Design review of a nanobody against a bacterial Fis-like protein

The starting design is a 124-residue nanobody, numbered sequentially along its chain rather than by an antibody scheme, and its target is a putative Fis-like DNA-binding protein from bacteria. Nothing here has been assayed: all structures and effects on binding are computed.

Target sequence: MKDYIEKRLHDFIKRFKSSEGSNLYYALLREIEKPLLTMVLKETKGNQLEAAHILGLNRNTLRKKIKELNISLDNLK

Starting design: QVQLVESGGGLVQTGDSLRLSCAASGRTDSILAMGWFRQAPGKERELVAAITWLAGNTYYADFAKGRFTISRDNAKNMLYLRMSSLKPEDTAVYYCAAASRYGSPLKEESYNYWGQGTQVTVSS

Modelled complex:
């Protein structure tokens, strides 16, 4: 598992270095955050209060991130 | 430094499917995200779908969800948009766009390279 994660990060960093980006930290966070939130929302079958609790976020913060990350709620059932 | 060429547009009927292609060339190793935008006559250009190169996350406009699929072929430097269940309101010029800087995939201003567009016309 550690080796797989490090390979993914290496590929991410290598691509970002070839780009014109200057915000690697936020780029990485956004790219990880979308699948993380999506998977937790699936586990709670779309229950955002329960998902927010698991994630350690308040309900309004989670709602904002769902909108900003374009997370589909239709396929969570 | 990045060139984008769209193809696959045309005239189709309501209910048909169509696949758009976008060939990227030049500094393609600098691309962090690509997307499809569309502009109908008299309307502002709007996002259809986007995909990030880093994690492969996909983003869709509400009208595209369930009907359109964005995909990429890294080996060929190709971006695709498969459109199904087409409606007359999908009639527009479709643009391929690429970003070499990280920003919101949903925002037009995040994209700094653009193709010339391909016309899609859906008849009743």
């Amino acid at each position: 598992m550690k080796d797989y994660i490090e390979k993914r990060l290496h590929d991410f960093i290598k691509r970002f270095k070839s780009s014109e980006g200057s915000n690697l930290y936020y780029a990485l966070l956004r790219e990880i955050e979308k699948p993380l939130l999506t998977m937790v929302l699936k586990e709670t079958k779309g229950n955002q209060l329960e998902a927010a609790h698991i994630l350690g976020l308040n309900r309004n913060t989670l709602r904002k991130k769902i909108k900003e990350l374009n997370i589909s709620l239709d396929n969570l059932k | 430094q990045v060139q984008l060429v769209e193809s696959g547009g045309g005239l189709v009927q309501t209910g048909d499917s169509l696949r758009l292609s976008c060939a990227a060339s030049g500094r393609t190793d600098s691309i962090l995200a690509m997307g499809w935008f569309r502009q109908a006559p008299g309307k502002e250009r709007e996002l259809v779908a986007a995909i990030t190169w880093l994690a492969g996350n996909t983003y869709y406009a509400d009208f595209a969800k369930g009907r359109f699929t964005i995909s990429r072929d890294n080996a060929k430097n190709m971006l695709y948009l498969r459109m199904s269940s087409l409606k007359p309101e999908d009639t527009a010029v479709y643009y391929c766009a690429a970003a070499s800087r990280y920003g919101s995939p949903l925002k037009e201003e995040s994209y700094n390279y653009w193709g010339q567009g391909t016309q899609v016309t859906v008849s009743s």

The binder's CDR1 lies against target Arg15, Phe16, Ser18 and Ser19. CDR2 runs from target Phe12 past Glu31 and Lys34 to Leu69 and Asn70, while CDR3 meets target Glu20, Ala27, Arg30, Glu31 and Asn70. Each trial alters the template, meaning the best binder so far.

Trial 1 puts tryptophan in place of Leu54, a CDR2 residue that rests on target Phe12, Arg15 and Glu31. Per the model, this probably impairs recognition severely. No reliable pose emerges, so there are no contacts to explain the result, and the starting design remains the template.

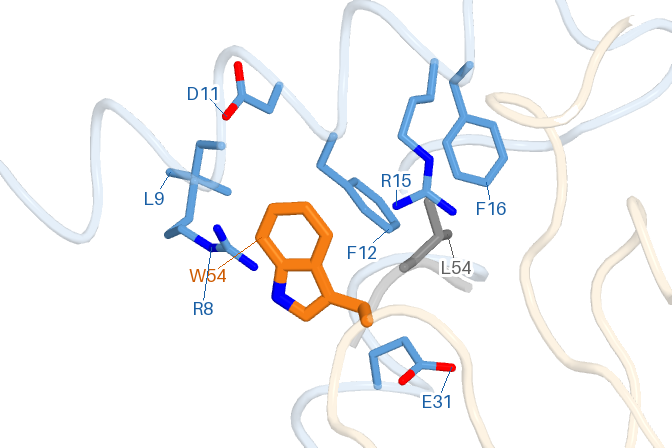
Tryptophan in place of Leu54 near target Phe12, Arg15 and Glu31, with the old side chain gray, the new one orange and the target's residues blue. Throughout, dashed lines are the polar contacts of just the one model drawn; the description keeps to bonds found in a majority of the models.

Trial 2 combines serine in place of Arg27, lysine in place of Asn57 and threonine in place of Arg101. Arg27 hydrogen-bonds to the backbone of target Ser18, Asn57 bonds to the backbone of target Glu31 and lies against Lys34, and Arg101 touches target Glu20. The variant shows far poorer predicted binding and is dropped. Its placement is uncertain; lysine might be repelled by target Lys34, but all three loops change at once.

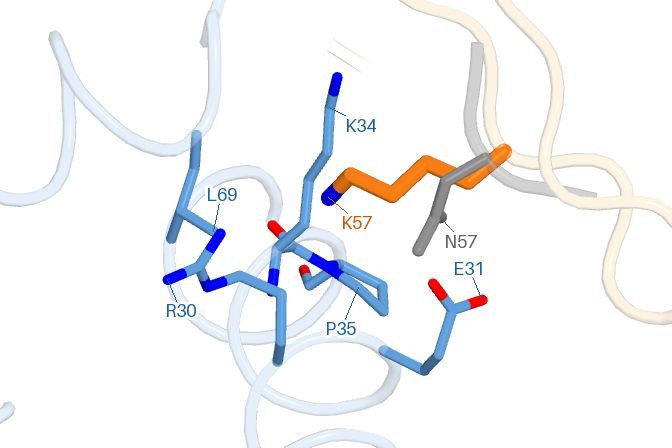
Lysine in place of Asn57, overlaid on the template's pose near target Glu31 and Lys34.

Trial 3 puts glycine in place of Tyr102 in CDR3. The tyrosine lies across target Ala27, Arg30 and Glu31 and hydrogen-bonds to Glu31. According to the prediction, this variant binds better than the template, and it takes over that role. The Gly102 backbone bonds to target Asn23 and Arg30, and that of Gly103 also bonds to Arg30. In CDR2, Trp53 reaches target Asp11 and the Leu54 backbone bonds to target Arg8, although some packing on target Arg15, Ser18 and Glu20 is lost. Removing the ring probably lets the loop's main chain approach the target.

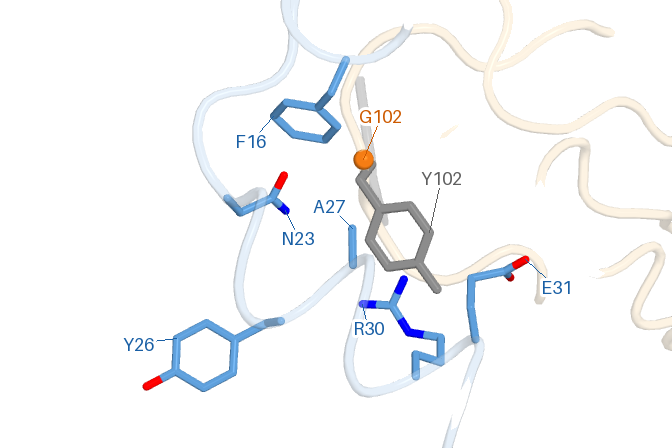
Glycine in place of Tyr102 beside target Asn23, Ala27, Arg30 and Glu31.

Trial 4 brings phenylalanine in place of Leu32, aspartate in place of Gly56 and threonine in place of Leu106. Leu32 nestles against target Arg15, Phe16 and Ser19, Gly56 grazes target Glu31, and Leu106 rests on target Asn70. With these substitutions, the modelled interaction is badly undermined, and the template stands. The model cannot place the variant with confidence. Crowding at position 32 is plausible, but untested on its own.

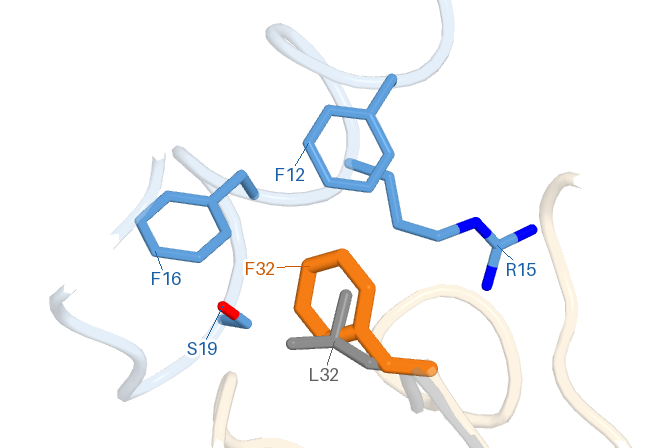
Phenylalanine in place of Leu32 near target Arg15, Phe16 and Ser19.

Trial 5 has proline in place of Leu54, leucine in place of Asn57 and lysine in place of Gly103. Leu54 touches target Phe12 and Glu31 and bonds through its backbone to Arg8, Asn57 holds target Glu31 and Lys34, and the Gly103 backbone bonds to target Arg30. Predicted affinity declines steeply from the template, which is retained. No dependable pose results. Proline restricts the backbone, leucine has no polar side chain and lysine brings positive charge toward an arginine, so any could contribute.

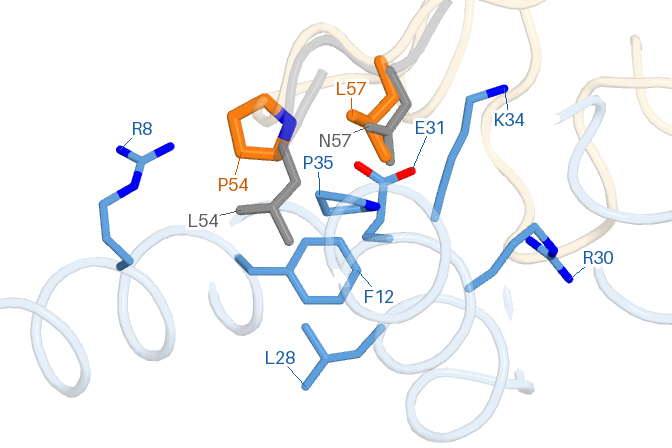
Leucine in place of Asn57 and proline in place of Leu54, overlaid on the template's pose near target Arg8, Phe12, Glu31 and Lys34.

Trial 6 puts tryptophan in place of Leu54 again, now alongside Gly102, where the leucine contacts target Arg8, Phe12 and Glu31. With the template as the baseline, this sharply lowers predicted affinity and is not kept. The complex is again too uncertain to interpret; Gly102 alone is evidently not enough to accommodate the substitution.

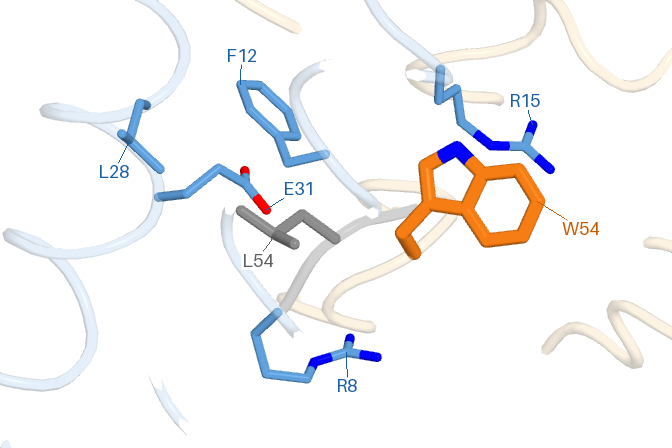
Tryptophan in place of Leu54, overlaid on the template's pose near target Arg8, Phe12, Leu28 and Glu31.

Trial 7 combines leucine in place of Thr52, valine in place of Trp53 and isoleucine in place of Ser100. Thr52 hydrogen-bonds to target Glu31, Trp53 covers target Asp11 and Arg15, and Ser100 bonds to target Glu20 while pairing backbones with Glu20 and Gly21. Per the model, the set probably does great harm to recognition, so the template stays. There is no trustworthy pose, though losing two hydroxyls that suit glutamate partners is a possible cause.

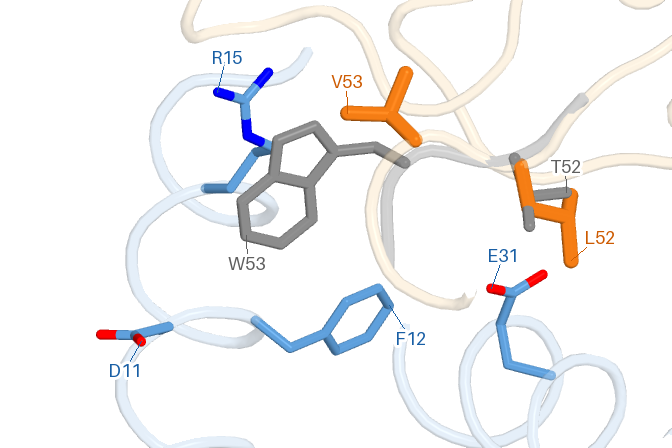
Valine in place of Trp53 and leucine in place of Thr52, overlaid on the template's pose near target Asp11, Arg15 and Glu31.

Trial 8 puts serine in place of Ile31, a CDR1 residue whose backbone bonds to target Arg15. The variant shows essentially unchanged predicted binding and is not adopted. Serine keeps that bond, which likely explains the tolerance. Elsewhere, Asn57 gains a bond to target Glu31, while Ala55 loses its packing there and Ser100 loses a bond to target Glu20.

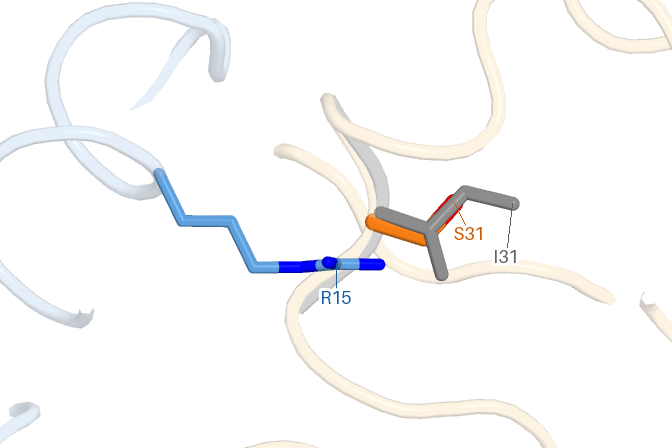
Serine in place of Ile31 beside target Arg15.

Trial 9 puts histidine in place of Ser100, the CDR3 residue bonded to target Glu20 and Gly21. According to the prediction, the variant binds worse than the template, and it is set aside. Histidine preserves the backbone pairing and adds a backbone bond to target Ser19, but the serine's additional bond to Glu20 disappears, as does one from binder Tyr113. New contacts from Ser30 and Leu54 do not compensate, suggesting that a small hydroxyl serves this glutamate better.

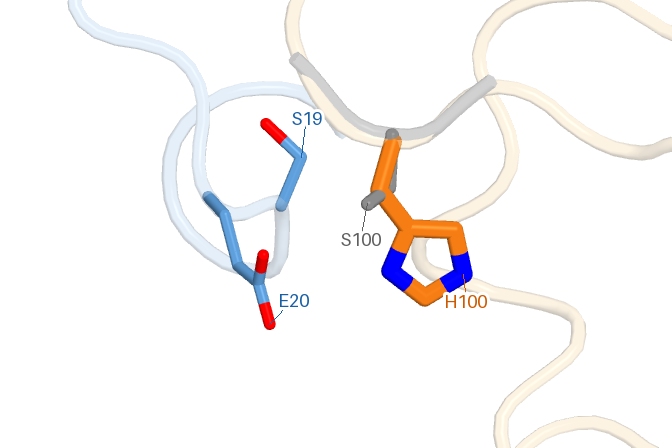
Histidine in place of Ser100 beside target Ser19 and Glu20.

Trial 10 has isoleucine in place of Asp29, phenylalanine in place of Ile31 and phenylalanine in place of Leu106. Asp29 only brushes target Arg15 and Ser18, the Ile31 backbone bonds to Arg15, and Leu106 meets target Asn70. Together, the substitutions greatly undermine the computed interaction and are discarded. Without a credible pose the cause stays open, though two large hydrophobic replacements may disturb CDR1.

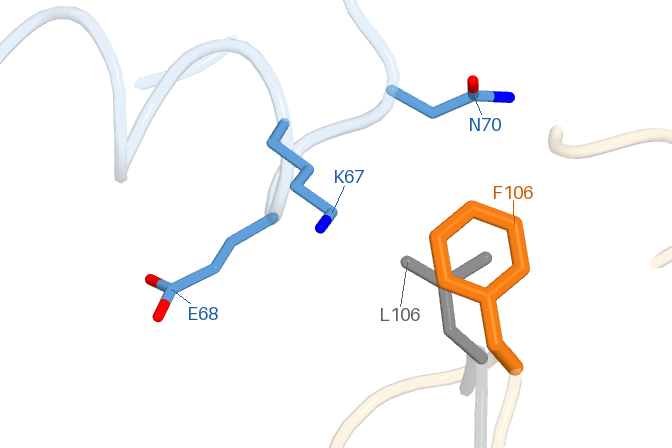
Phenylalanine in place of Leu106 near target Lys67, Glu68 and Asn70.

Trial 11 puts asparagine in place of Gly102, whose backbone bonds to target Asn23 and Arg30. Predicted affinity declines from the template, so glycine stays. Asparagine bonds to the backbone of target Ser22 instead, and Asp29 regains a bond to target Arg15. However, the contacts that Gly103, Trp53 and Leu54 gained in trial 3 vanish. Since both tyrosine and asparagine trail glycine, this spot probably favors having no side chain.

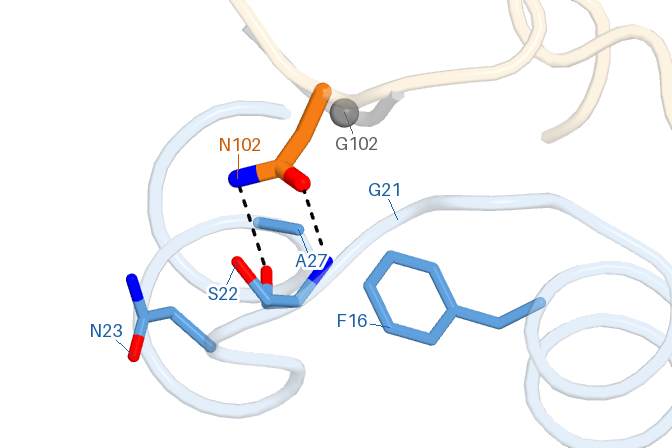
Asparagine in place of Gly102 near target Gly21, Ser22 and Asn23.

Trial 12 tests leucine in place of Asn57 by itself. This CDR2 asparagine bonds to the backbone of target Glu31 and leans on Lys34. Against the template, the substitution drastically lowers expected affinity and is rejected. No pose is convincing, but the similarly sized leucine cannot make the amide's hydrogen bond, a likely cause. This change alone could account for trial 5.

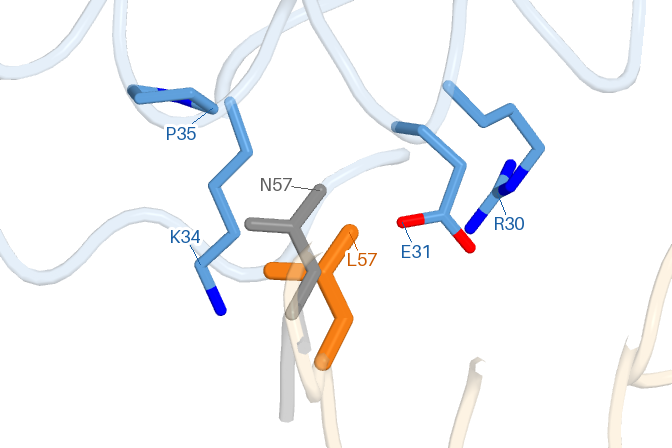
Leucine in place of Asn57 beside target Glu31 and Lys34.

Trial 13 combines asparagine in place of Ser30, glutamine in place of Met34 and tryptophan in place of Leu54. Ser30 skims target Arg15, Ser18 and Ser19, Met34 has no lasting target contact, and Leu54 meets target Arg8, Phe12 and Glu31. Per the model, the combination probably enhances recognition, and it becomes the template. Trp54 keeps the leucine's contacts, adds a bond to the backbone of target Arg8, and spreads onto Arg8, Leu28 and Ile32. Asn30 rests on target Ser19, Gln34 makes no steady contact, and Tyr113 loses its bond to target Glu20.

The broad indole plausibly suits this partly hydrophobic patch. Yet it fares badly alone in trials 1 and 6, so it appears to need Asn30, Gln34 or both, for reasons the contacts do not reveal.

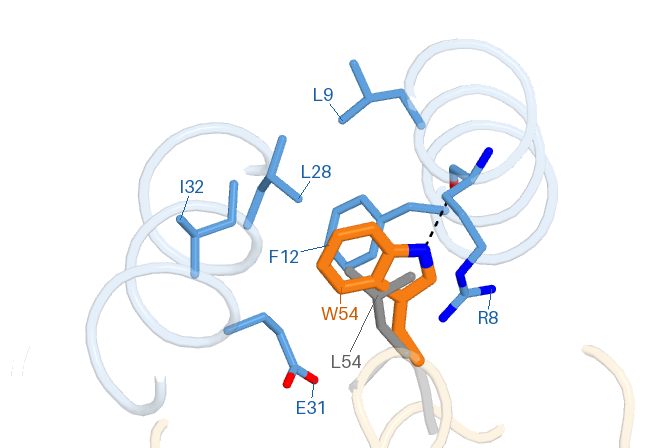
Tryptophan in place of Leu54 among target Arg8, Phe12, Leu28, Glu31 and Ile32.

Trial 14 has leucine in place of Trp53, leucine in place of Trp54 and serine in place of Asn112. Trp53 covers target Asp11 and Arg15, Trp54 spans the patch just described, and Asn112 in CDR3 bonds to target Glu20. The variant shows much poorer predicted binding, and the template holds. Leu53 and Ser112 hardly reach Arg15 and Glu20, respectively, and Leu54 no longer packs against target Arg8, Leu28 or Ile32. Despite minor gains by Asn30 and Ser100, the combined loss of contact probably explains the drop.

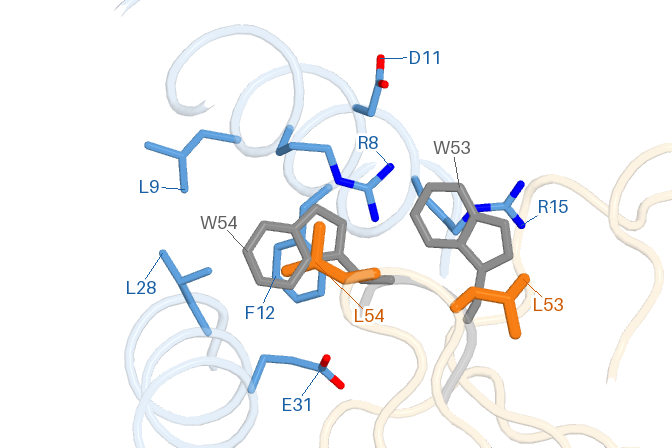
Leucines in place of Trp54 and Trp53 near target Arg8, Asp11, Phe12, Arg15 and Leu28.

Trial 15 brings aspartate in place of Asn57, phenylalanine in place of Leu106 and arginine in place of Asn112. The old residues contact target Glu31 and Lys34, Asn70, and Glu20, respectively. According to the prediction, the variant binds about as well as the template, which is kept. Asp57 still touches Lys34 but trades its hydrogen bonds for a like charge near Glu31. Phe106 stays on Asn70, Arg112 forms a salt bridge with Glu20, and Asn30 reaches target Ser18. The electrostatic gain and loss may cancel.

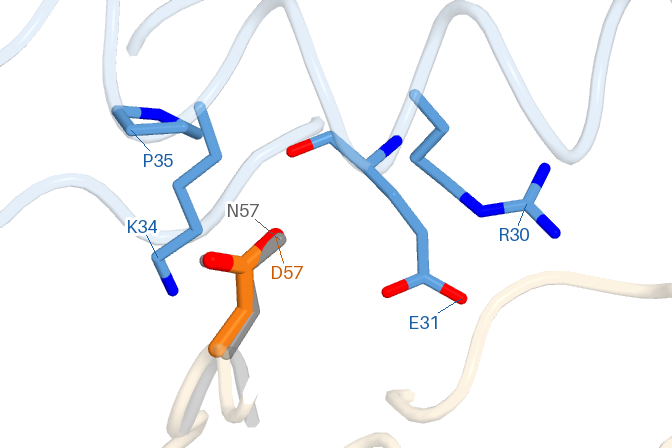
Aspartate in place of Asn57 beside target Glu31 and Lys34.

Trial 16 combines glutamine in place of Trp53, aspartate in place of Gly56 and glutamate in place of Ser110. Trp53 lies on target Asp11 and Arg15, while the other two have no persistent target contact. With these substitutions, the predicted interaction is reinforced, and the variant becomes the template. Gln53 retains only Arg15, Asn30 gains target Ser18, and neither new acid makes steady contact. These contacts do not explain the gain, and no single substitution can be credited.

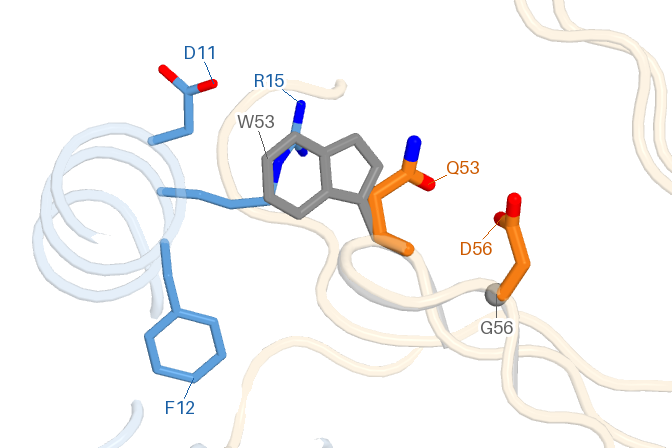
Glutamine in place of Trp53 and aspartate in place of Gly56 near target Asp11, Phe12 and Arg15.

The trial 16 variant is the best overall, with a confidently modelled interface and far better predicted binding than the start. It carries Asn30, Gln34, Gln53, Trp54, Asp56, Gly102 and Glu110.

Final design: QVQLVESGGGLVQTGDSLRLSCAASGRTDNILAQGWFRQAPGKERELVAAITQWADNTYYADFAKGRFTISRDNAKNMLYLRMSSLKPEDTAVYYCAAASRGGSPLKEEEYNYWGQGTQVTVSS

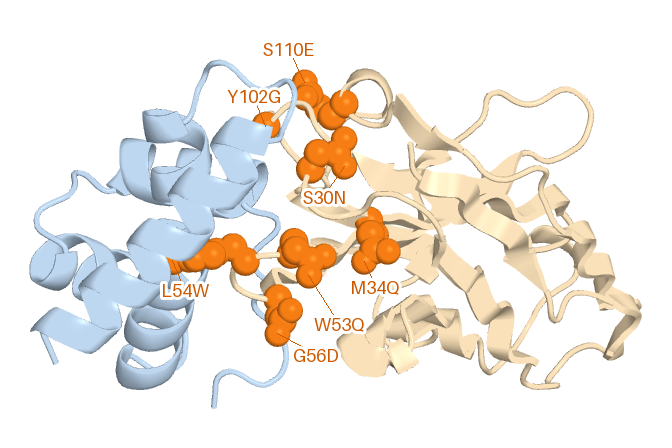
The final complex, with the target pale blue, the binder pale orange and the side chains that differ from the start as orange spheres.

For this target, the predictions favor a binder that brings its backbone close. CDR1 holds target Arg15 through main-chain bonds, with Leu32 packed alongside, and glycines at 102 and 103 engage target Arg30. Small polar side chains suit the target's glutamates: Thr52 and Asn57 at Glu31, and Ser100 and Asn112 at Glu20. Tryptophan at 54 covers target Phe12, Leu28 and Ile32, but is favored only in designs that also carry Asn30 and Gln34. Binder residues 58 to 60 and Leu106 hold the edge at target Lys34 and Asn70. Position 31 tolerates serine, and position 53 need not be aromatic. The predictions argue against tyrosine or asparagine at 102, histidine at 100, leucine at 57, and tryptophan at 54 without its accompanying substitutions.